# Mutating a minibinder against HypA

The target is the hydrogenase maturation factor HypA from Nitrospirota.

Target sequence: MHEVSIAQGLLDIAIEHCKKGGYQRIESISVKIGKASGVVPDSLLFAFETLKIGTIAEKASLTINEIKVSGYCKNCECRFSVEEAYVLECQKCGSTQLVIETGRELNIDEMEVF

Starting binder sequence: NEVKLRVNLNSSLSGIDEAYQAMEASMTLEEFAAYYERQFQARLDRIKDLSPEERAEHQEMLKELAKQFYSEFRVEFDGDRVKWTPLQ

Predicted structure:
Amino acid sequence: MHEVSIAQGLLDIAIEHCKKGGYQRIESISVKIGKASGVVPDSLLFAFETLKIGTIAEKASLTINEIKVSGYCKNCECRFSVEEAYVLECQKCGSTQLVIETGRELNIDEMEVF
Amino acid sequence: NEVKLRVNLNSSLSGIDEAYQAMEASMTLEEFAAYYERQFQARLDRIKDLSPEERAEHQEMLKELAKQFYSEFRVEFDGDRVKWTPLQ
Repeated sequence: MHEVSIAQGLLDIAIEHCKKGGYQRIESISVKIGKASGVVPDSLLFAFETLKIGTIAEKASLTINEIKVSGYCKNCECRFSVEEAYVLECQKCGSTQLVIETGRELNIDEMEVF
Repeated sequence: NEVKLRVNLNSSLSGIDEAYQAMEASMTLEEFAAYYERQFQARLDRIKDLSPEERAEHQEMLKELAKQFYSEFRVEFDGDRVKWTPLQ
């Protein structure tokens, strides 16, 4: 995964929809980025700030909503939510039979336009 | 007097990542250099009407972007022109 390609892609989507809707410029874009997505938020923001120049998103802010890795253990059914980008085993029983429910998000959600 | 509107996009970006990975698997470093050179040149062309100070600031952002994400390439700026060459 490459933050520059993601930033260009989200800009392309937002700009296309803004123009199709007859709007003049983009004020903000919000995205969900899971901690296990492989996307580094600061790198994504830097790429966005560079690539937006000269477009109708030139003055837009990017809001990155980072989503923690969470899920449950199949063996003991305990739930977990961790700060790390990964979970290797259940903290209670040591099983590796885990279901990851969140943390892999890679979505553009909404934008604000004029 | 401008009215701000909220527009729901609710779109996955995963397809963009998949398309990038497919491009990466199919292209040589020389082909990547040509592709990124065109992309960077288009960005420089898009800002040609900004003030000299604004253009210089944007060029520095592009230099840093190239340094951070494209270390396999030599990226040279000469005025409003950019050149990409593989480092081997």

Every structure and outcome here comes from computational prediction of the binding interface, and none has been measured.

## 1. Ser11→Leu

The binder's Ser11 sits in a strand and forms a backbone hydrogen bond with HypA's Ile108. Would Ser11→Leu count as affinity maturation?

Yes, predicted affinity improves, and this variant becomes the running best. Leucine keeps the backbone bond, while elsewhere the binder gains contact with HypA's His2 and Leu51 and loses Ala14. The new side chain adds no steady contact, so the gain has no obvious local explanation.

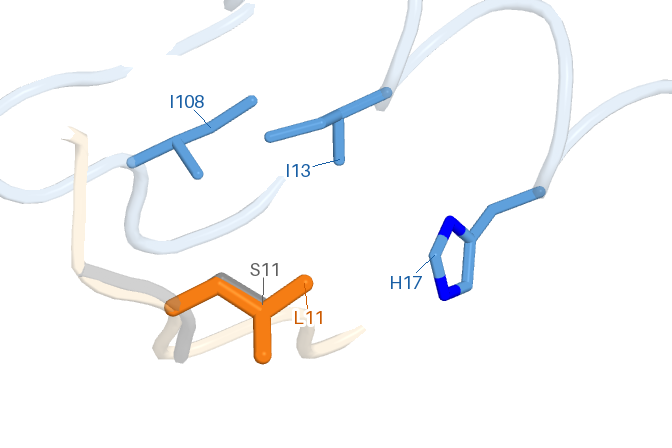
Ser11→Leu, with the old side chain in gray, the new one in orange and HypA's Ile13, His17 and Ile108 in blue. Each close-up shows one of several predicted models, with close polar atoms joined by dashes; a bond that most other predictions lack is treated as absent in the text.

## 2. Lys4→Arg + Arg43→Met + Gln68→Glu + Phe69→Leu

The binder's loop residue Lys4 touches HypA's Glu27, Glu112 and Phe114. From the binder's helices, Arg43 hydrogen-bonds to HypA's Gln8 and Leu51, while Gln68 and Phe69 both meet its Ser43 and Phe46. Is binding tighter, looser or the same?

Tighter, in the prediction, and all four mutations carry forward. Met43 lies against HypA's Val4, Thr50 and Leu51, and Leu69 against its Met1. Glu68 reaches the target's Val40, though near the like-charged Glu3, and Arg4 lets go of Glu112. Methionine plausibly suits its largely nonpolar patch, but no single mutation can take the credit.

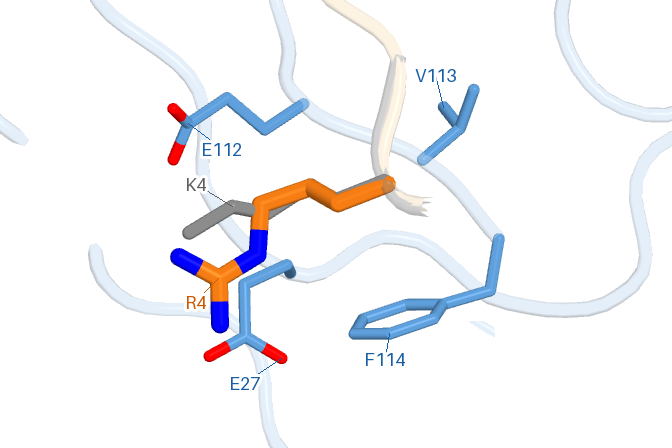
Lys4→Arg beside HypA's Glu27, Glu112, Val113 and Phe114.

## 3. Leu5→Gln + Leu11→His + Phe40→Tyr + Met43→Ser

The binder's Leu5 and Leu11 pair with HypA's backbone, Phe40 touches the target's Met1, and Met43 covers the patch around its Val4. Is this combination neutral for binding?

No, it is predicted to be very detrimental. The backbone bonds survive, but Tyr40 has no steady contact and Ser43 only grazes HypA's Leu51. Lost nonpolar packing along the binder's second helix is a likely contributor.

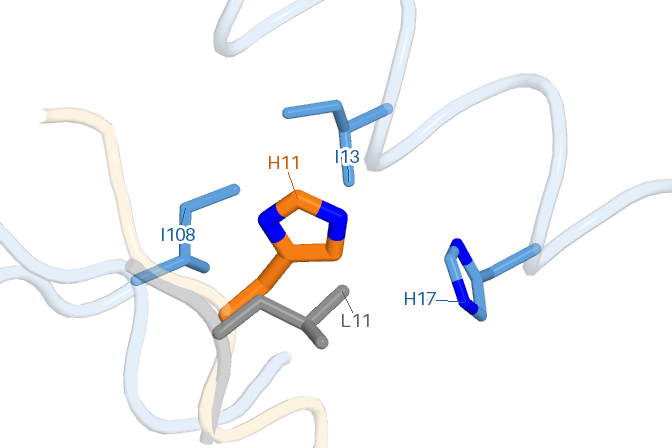
Leu11→His beside HypA's Ile13, His17 and Ile108.

## 4. Val3→Leu + Val7→Asn + Met43→Asn + Ala66→Met

The binder's Val3 and Ala66 hardly reach the target. Its strand residue Val7 rests on HypA's Met111 and Val113, and Met43 on the Val4 patch. Do these mutations strengthen binding?

No, predicted binding gets much weaker. Leu3 and Met66 find HypA's Tyr23 and Met1, respectively, but both asparagines lose their packing, and position 7 loses its backbone bond to Met111. Polar amides probably fit these nonpolar sites poorly.

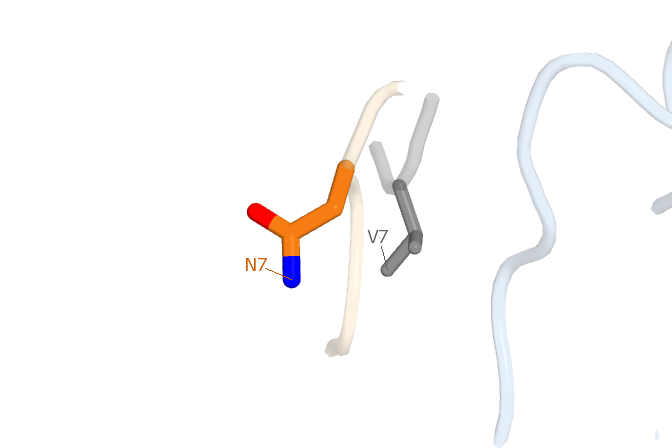
Val7→Asn, with the old binder laid onto the new pose and no target residue close enough to draw.

## 5. Glu2→Met

The binder's Glu2 sits in a loop and only brushes HypA's Phe114 in this model. Would methionine mature affinity?

No, predicted affinity stays about flat, and the running best stands. Methionine makes the same glancing contact, suggesting that it finds little surface to bury.

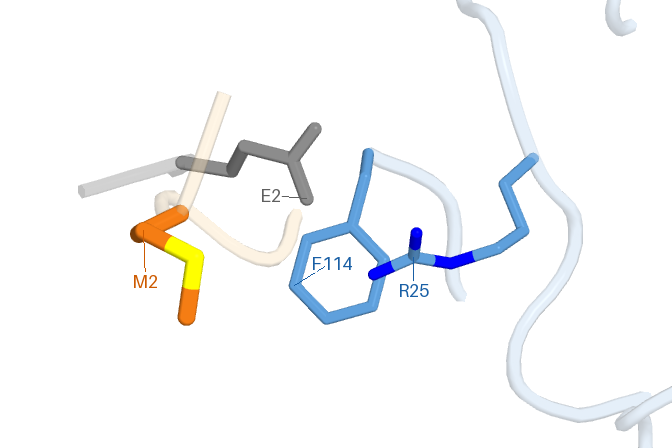
Glu2→Met near HypA's Arg25 and Phe114.

## 6. Leu5→Val + Arg46→Asp + Met61→Gly + Glu68→Asn

The binder's Leu5 touches HypA's Tyr23, and Arg46 hydrogen-bonds to the target backbone at Leu51 and Ile53. In the third helix, Met61 meets HypA's Phe46 and Glu49, and Glu68 bonds to its Ser43. What is the verdict: tighter, looser or the same?

Far looser, by prediction. Val5 keeps the existing contacts and Asn68 shifts to HypA's Phe46, but Asp46 and Gly61 largely disengage. Aspartate cannot donate arginine's hydrogen bonds, and glycine may destabilize the helix as well as removing packing.

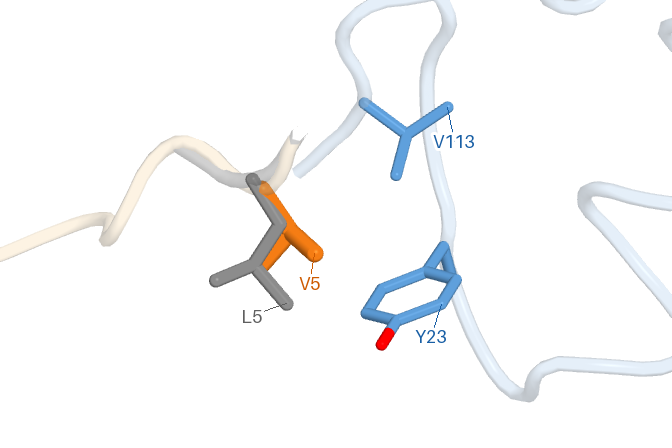
Leu5→Val beside HypA's Tyr23 and Val113.

## 7. Leu5→Arg + Val7→Ile

In the binder's first strand, Leu5 leans on HypA's Tyr23, and Val7 on its Met111 and Val113. Is changing this pair neutral?

No, it is predicted to be beneficial, and the variant becomes the running best. Both positions keep their backbone bonds and packing partners, and Ile7 also reaches HypA's Tyr23. Its extra carbon may fill the nonpolar site more fully, although Arg5 could contribute too.

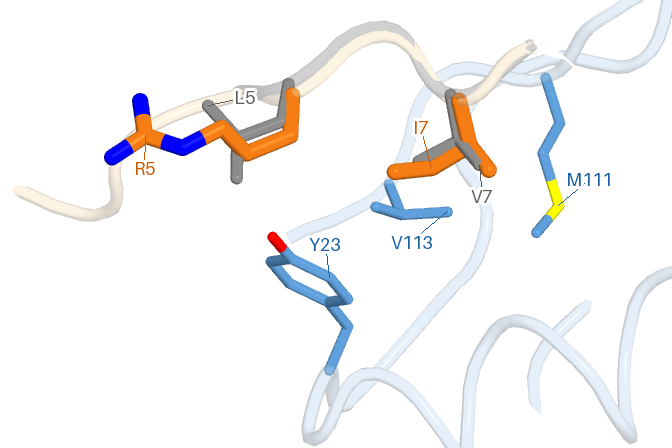
Leu5→Arg + Val7→Ile beside HypA's Tyr23, Met111 and Val113.

## 8. Leu11→Arg + Leu13→Phe + Leu65→Phe + Leu69→Phe

The binder's Leu11 pairs with HypA's Ile108, and Leu13 nestles among the target's Leu10, Leu106 and Ile108. Leu65 and Leu69 both touch HypA's Met1. Do larger side chains strengthen binding?

No, modelled binding is much weaker. Arg11 and Phe13 gain contacts, but Phe65 and Phe69 both lose HypA's Met1. The rings may fit poorly along the third helix, though the four effects cannot be separated.

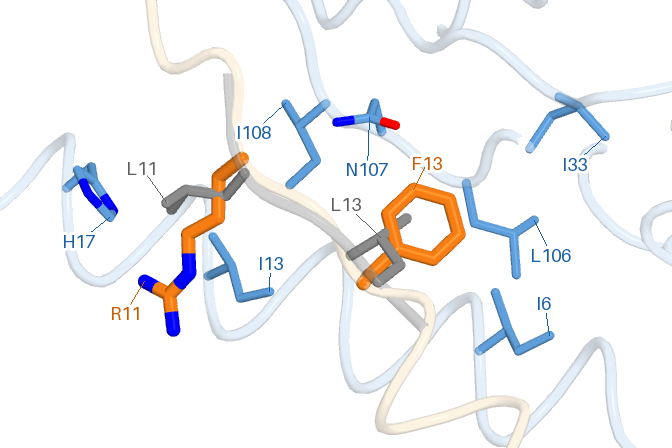
Leu11→Arg + Leu13→Phe among target residues including Ile6, Ile13, His17, Ile33 and Ile108.

## 9. Leu13→Glu + Trp84→Phe

Leu13, in the binder's first helix, contacts HypA's Leu10 and Leu106 through Ile108. The binder's Trp84 has no steady target contact. Would this pair of mutations mature affinity?

No, it sharply erodes predicted affinity. Glu13 retains only HypA's Leu106, and Phe84 stays off the interface. A charge among nonpolar residues is probably costly, but replacing tryptophan could also disturb the binder's fold.

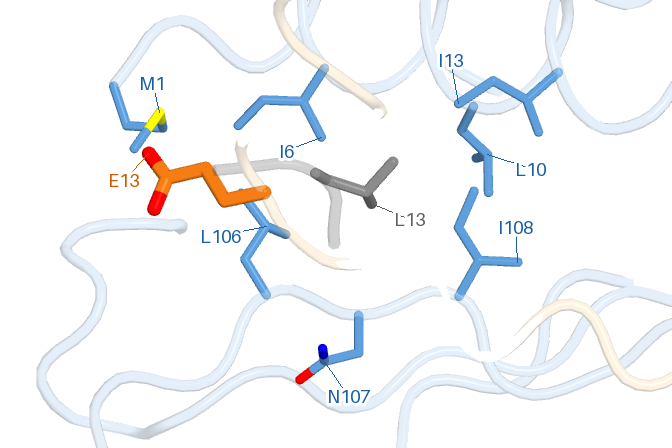
Leu13→Glu among target residues including Ile6, Leu10, Leu106 and Ile108.

## 10. Gln39→Lys

Gln39, in the binder's second helix, just grazes HypA's Val4. Does lysine leave binding tighter, looser or the same?

Much looser, the prediction says. Lys39 has no steady contact, and the nearby Phe40 and Met43 lose HypA's Met1 and Val4, respectively. The helix may sit differently, though the contacts do not explain why.

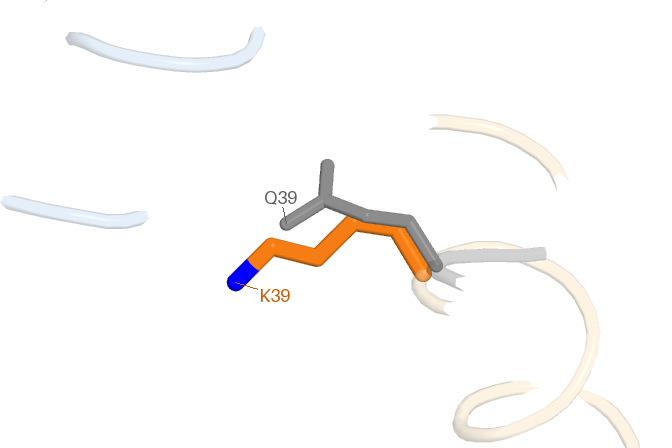
Gln39→Lys, with the old binder overlaid on the new pose and no target residue near enough to show.

## 11. Leu11→Ala + Tyr36→Phe

The binder's Leu11 bonds to HypA's Ile108 through the backbone, while Tyr36 touches the target's Met1 and hydrogen-bonds to its backbone. Is trimming both side chains neutral?

No, the computed effect is strongly detrimental. Ala11 keeps its bond, but Phe36 nearly leaves HypA's Met1, and the binder's Phe40 and Met43 lose packing. The tyrosine hydroxyl may help position the second helix, although losing Leu11 could matter as well.

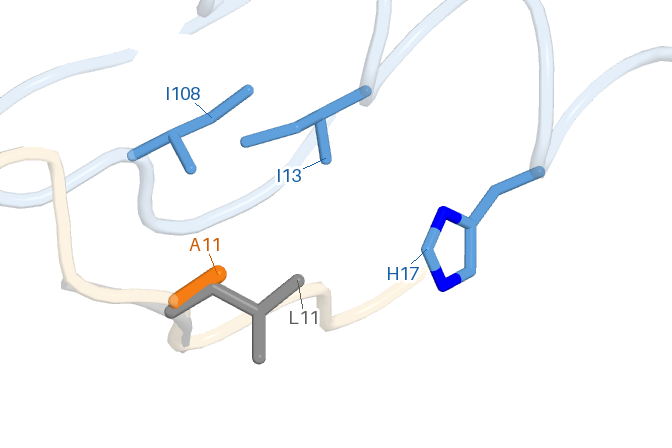
Leu11→Ala beside HypA's Ile13, His17 and Ile108.

## 12. Ala42→Gly + Arg46→Glu

In the binder's second helix, Ala42 has no steady target contact, while Arg46 holds HypA's backbone at Leu51 and Ile53. Does this variant strengthen binding?

No, binding is predicted to be far weaker. Neither new residue engages the target. Glutamate likely suits backbone carbonyls poorly, as aspartate would, and glycine may loosen the helix.

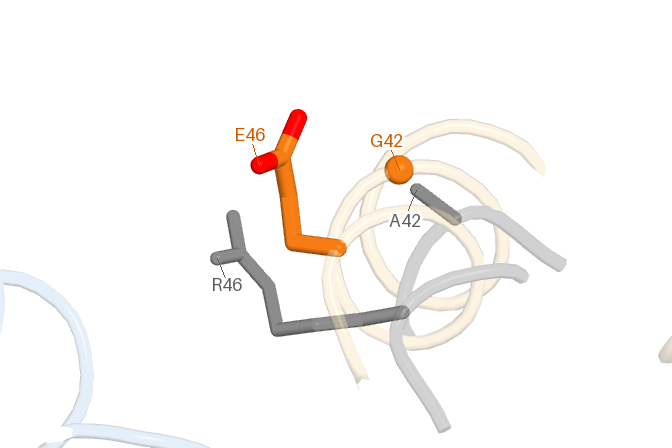
Ala42→Gly + Arg46→Glu, with the old binder laid onto the new pose and no target residue within drawing range.

## 13. Leu13→Glu

The binder's Leu13, lying against HypA's Leu10, Leu106, Asn107 and Ile108, now changes alone. Would this count as affinity maturation?

No, predicted affinity falls steeply even with the binder's Trp84 intact. Glu13 keeps its backbone bond and most of its neighbours, so the likely cost is stripping water from a charged group in a nonpolar site. Similar contacts can hide very different chemistry.

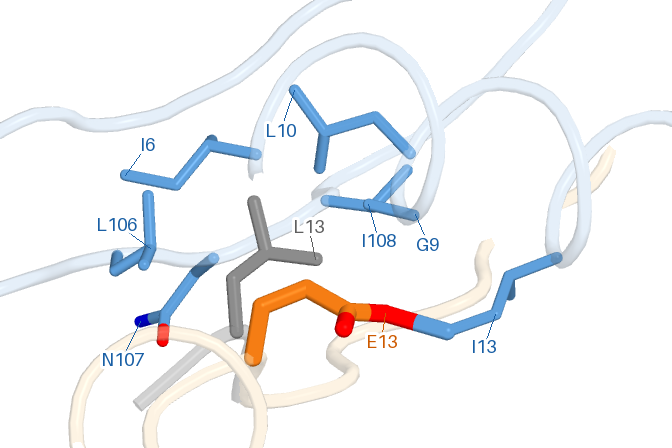
Leu13→Glu surrounded by target residues including Leu10, Ile13, Leu106 and Ile108.

## 14. Arg6→Tyr + Leu9→Arg + Asp17→Glu + Glu68→His

The binder's Arg6 forms salt bridges with HypA's Glu110 and Glu112, and Leu9 rests on the target's His17, Ile108 and Met111. Asp17 and Glu68 hydrogen-bond to HypA's His2 and Ser43, respectively. Tighter, looser or the same?

Far looser in the model. The salt bridges and both of those hydrogen bonds disappear, and Arg9 keeps only a backbone bond to HypA's Asp109. Lost charge pairing and lost packing may both contribute.

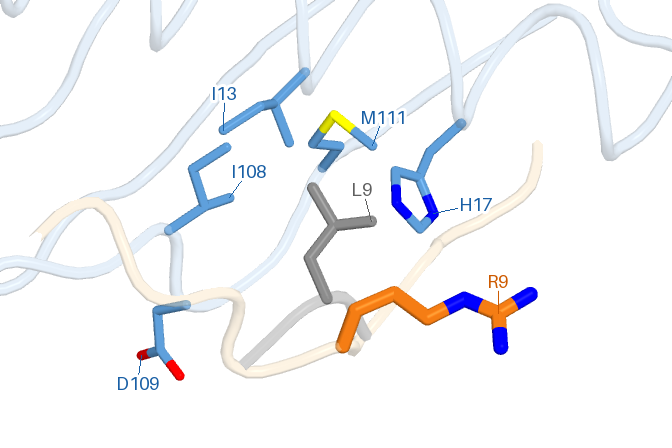
Leu9→Arg near HypA's Ile13, His17, Ile108, Asp109 and Met111.

## 15. Met61→Leu

Met61 extends from the binder's third helix to HypA's Phe46 and Glu49. Is leucine a neutral replacement?

No, it is predicted to be highly detrimental. Leu61 loses both partners and only skims HypA's Thr50 and Ile53. A shorter, branched side chain probably cannot match methionine's flexible reach.

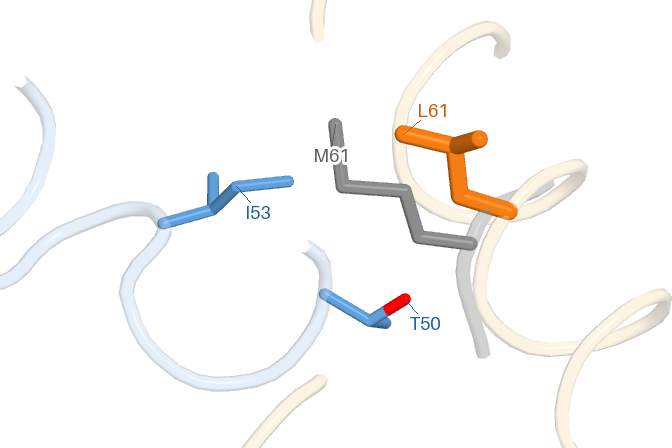
Met61→Leu near HypA's Thr50 and Ile53, with the old binder laid onto the new pose.

## 16. Glu2→Leu

In the current running best, the binder's Glu2 forms a salt bridge with HypA's Arg25 and touches its Phe114. Does leucine strengthen binding?

No, predicted binding stays about the same, and Glu2 is kept. Leucine gives up the bridge and only brushes the target's Phe114, suggesting that these contacts contribute little.

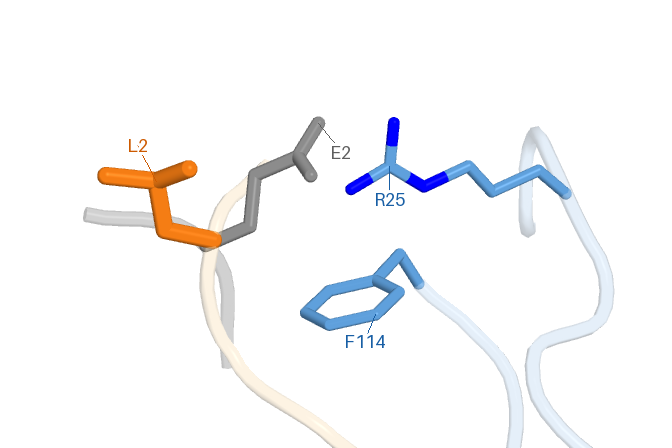
Glu2→Leu near HypA's Arg25 and Phe114.

## 17. Met43→Phe

The binder's Met43 spans HypA's Val4, Thr50 and Leu51. Would phenylalanine mature affinity?

No, it greatly erodes predicted affinity. Phe43 meets HypA's Leu51 and Ile53 instead, while the binder's Tyr36 and Phe40 lose their packing against the target's Met1. The rigid ring may displace the helix, so shape appears to matter alongside hydrophobicity.

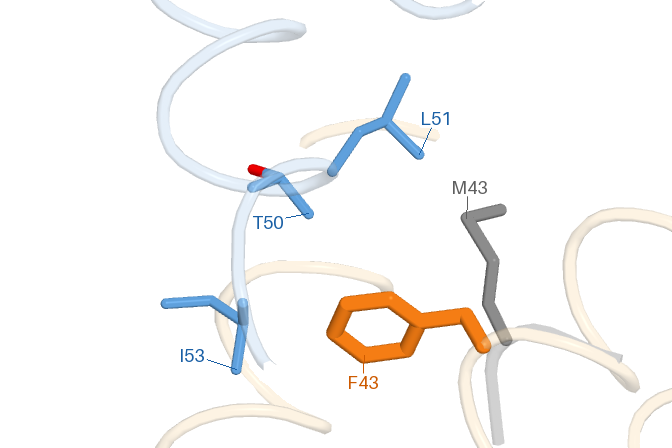
Met43→Phe near HypA's Thr50, Leu51 and Ile53, with the old binder overlaid on the new pose.

## What HypA wants from a binder

The overall best is variant 7, which is predicted to bind far better than the start and has a confidently modelled interface. It carries Lys4→Arg + Leu5→Arg + Val7→Ile + Ser11→Leu + Arg43→Met + Gln68→Glu + Phe69→Leu.

Final binder sequence: NEVRRRINLNLSLSGIDEAYQAMEASMTLEEFAAYYERQFQAMLDRIKDLSPEERAEHQEMLKELAKELYSEFRVEFDGDRVKWTPLQ

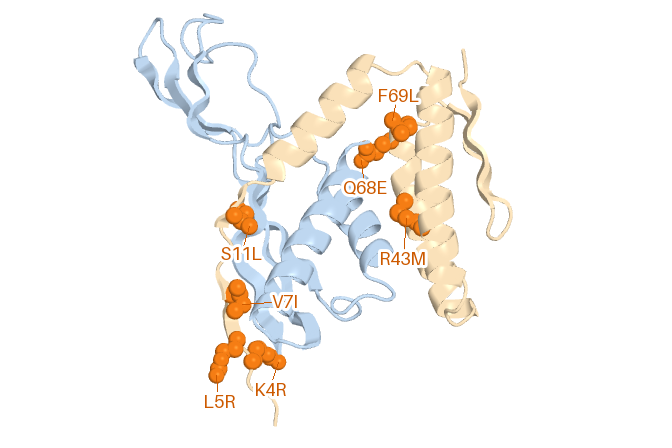
The final complex, with HypA in pale blue, the binder in pale orange and side chains that differ from the start as orange spheres.

The predictions favor a binder that pairs its backbone with HypA's strand from Leu106 to Val113 and lines that pairing with nonpolar side chains: Ile7, Leu9, Leu11 and Leu13. Single mutations support the last two. The binder's Arg6 complements the strand's glutamates, while position 2 tolerates both replacements tried.

On the binder's helices, the predictions favor flexible methionines at 43 and 61 and keeping Gln39. They also favor hydrogen-bond donors at Tyr36 and Arg46, with Phe40, Leu65 and Leu69 gathered around HypA's Met1, though that evidence comes from combined mutations.

The models argue against a negative charge at binder position 13, lysine at 39, phenylalanine at 43 and leucine at 61. Less directly, they also disfavor small polar residues at 7 and 43, acids at 46 and glycines within the helices.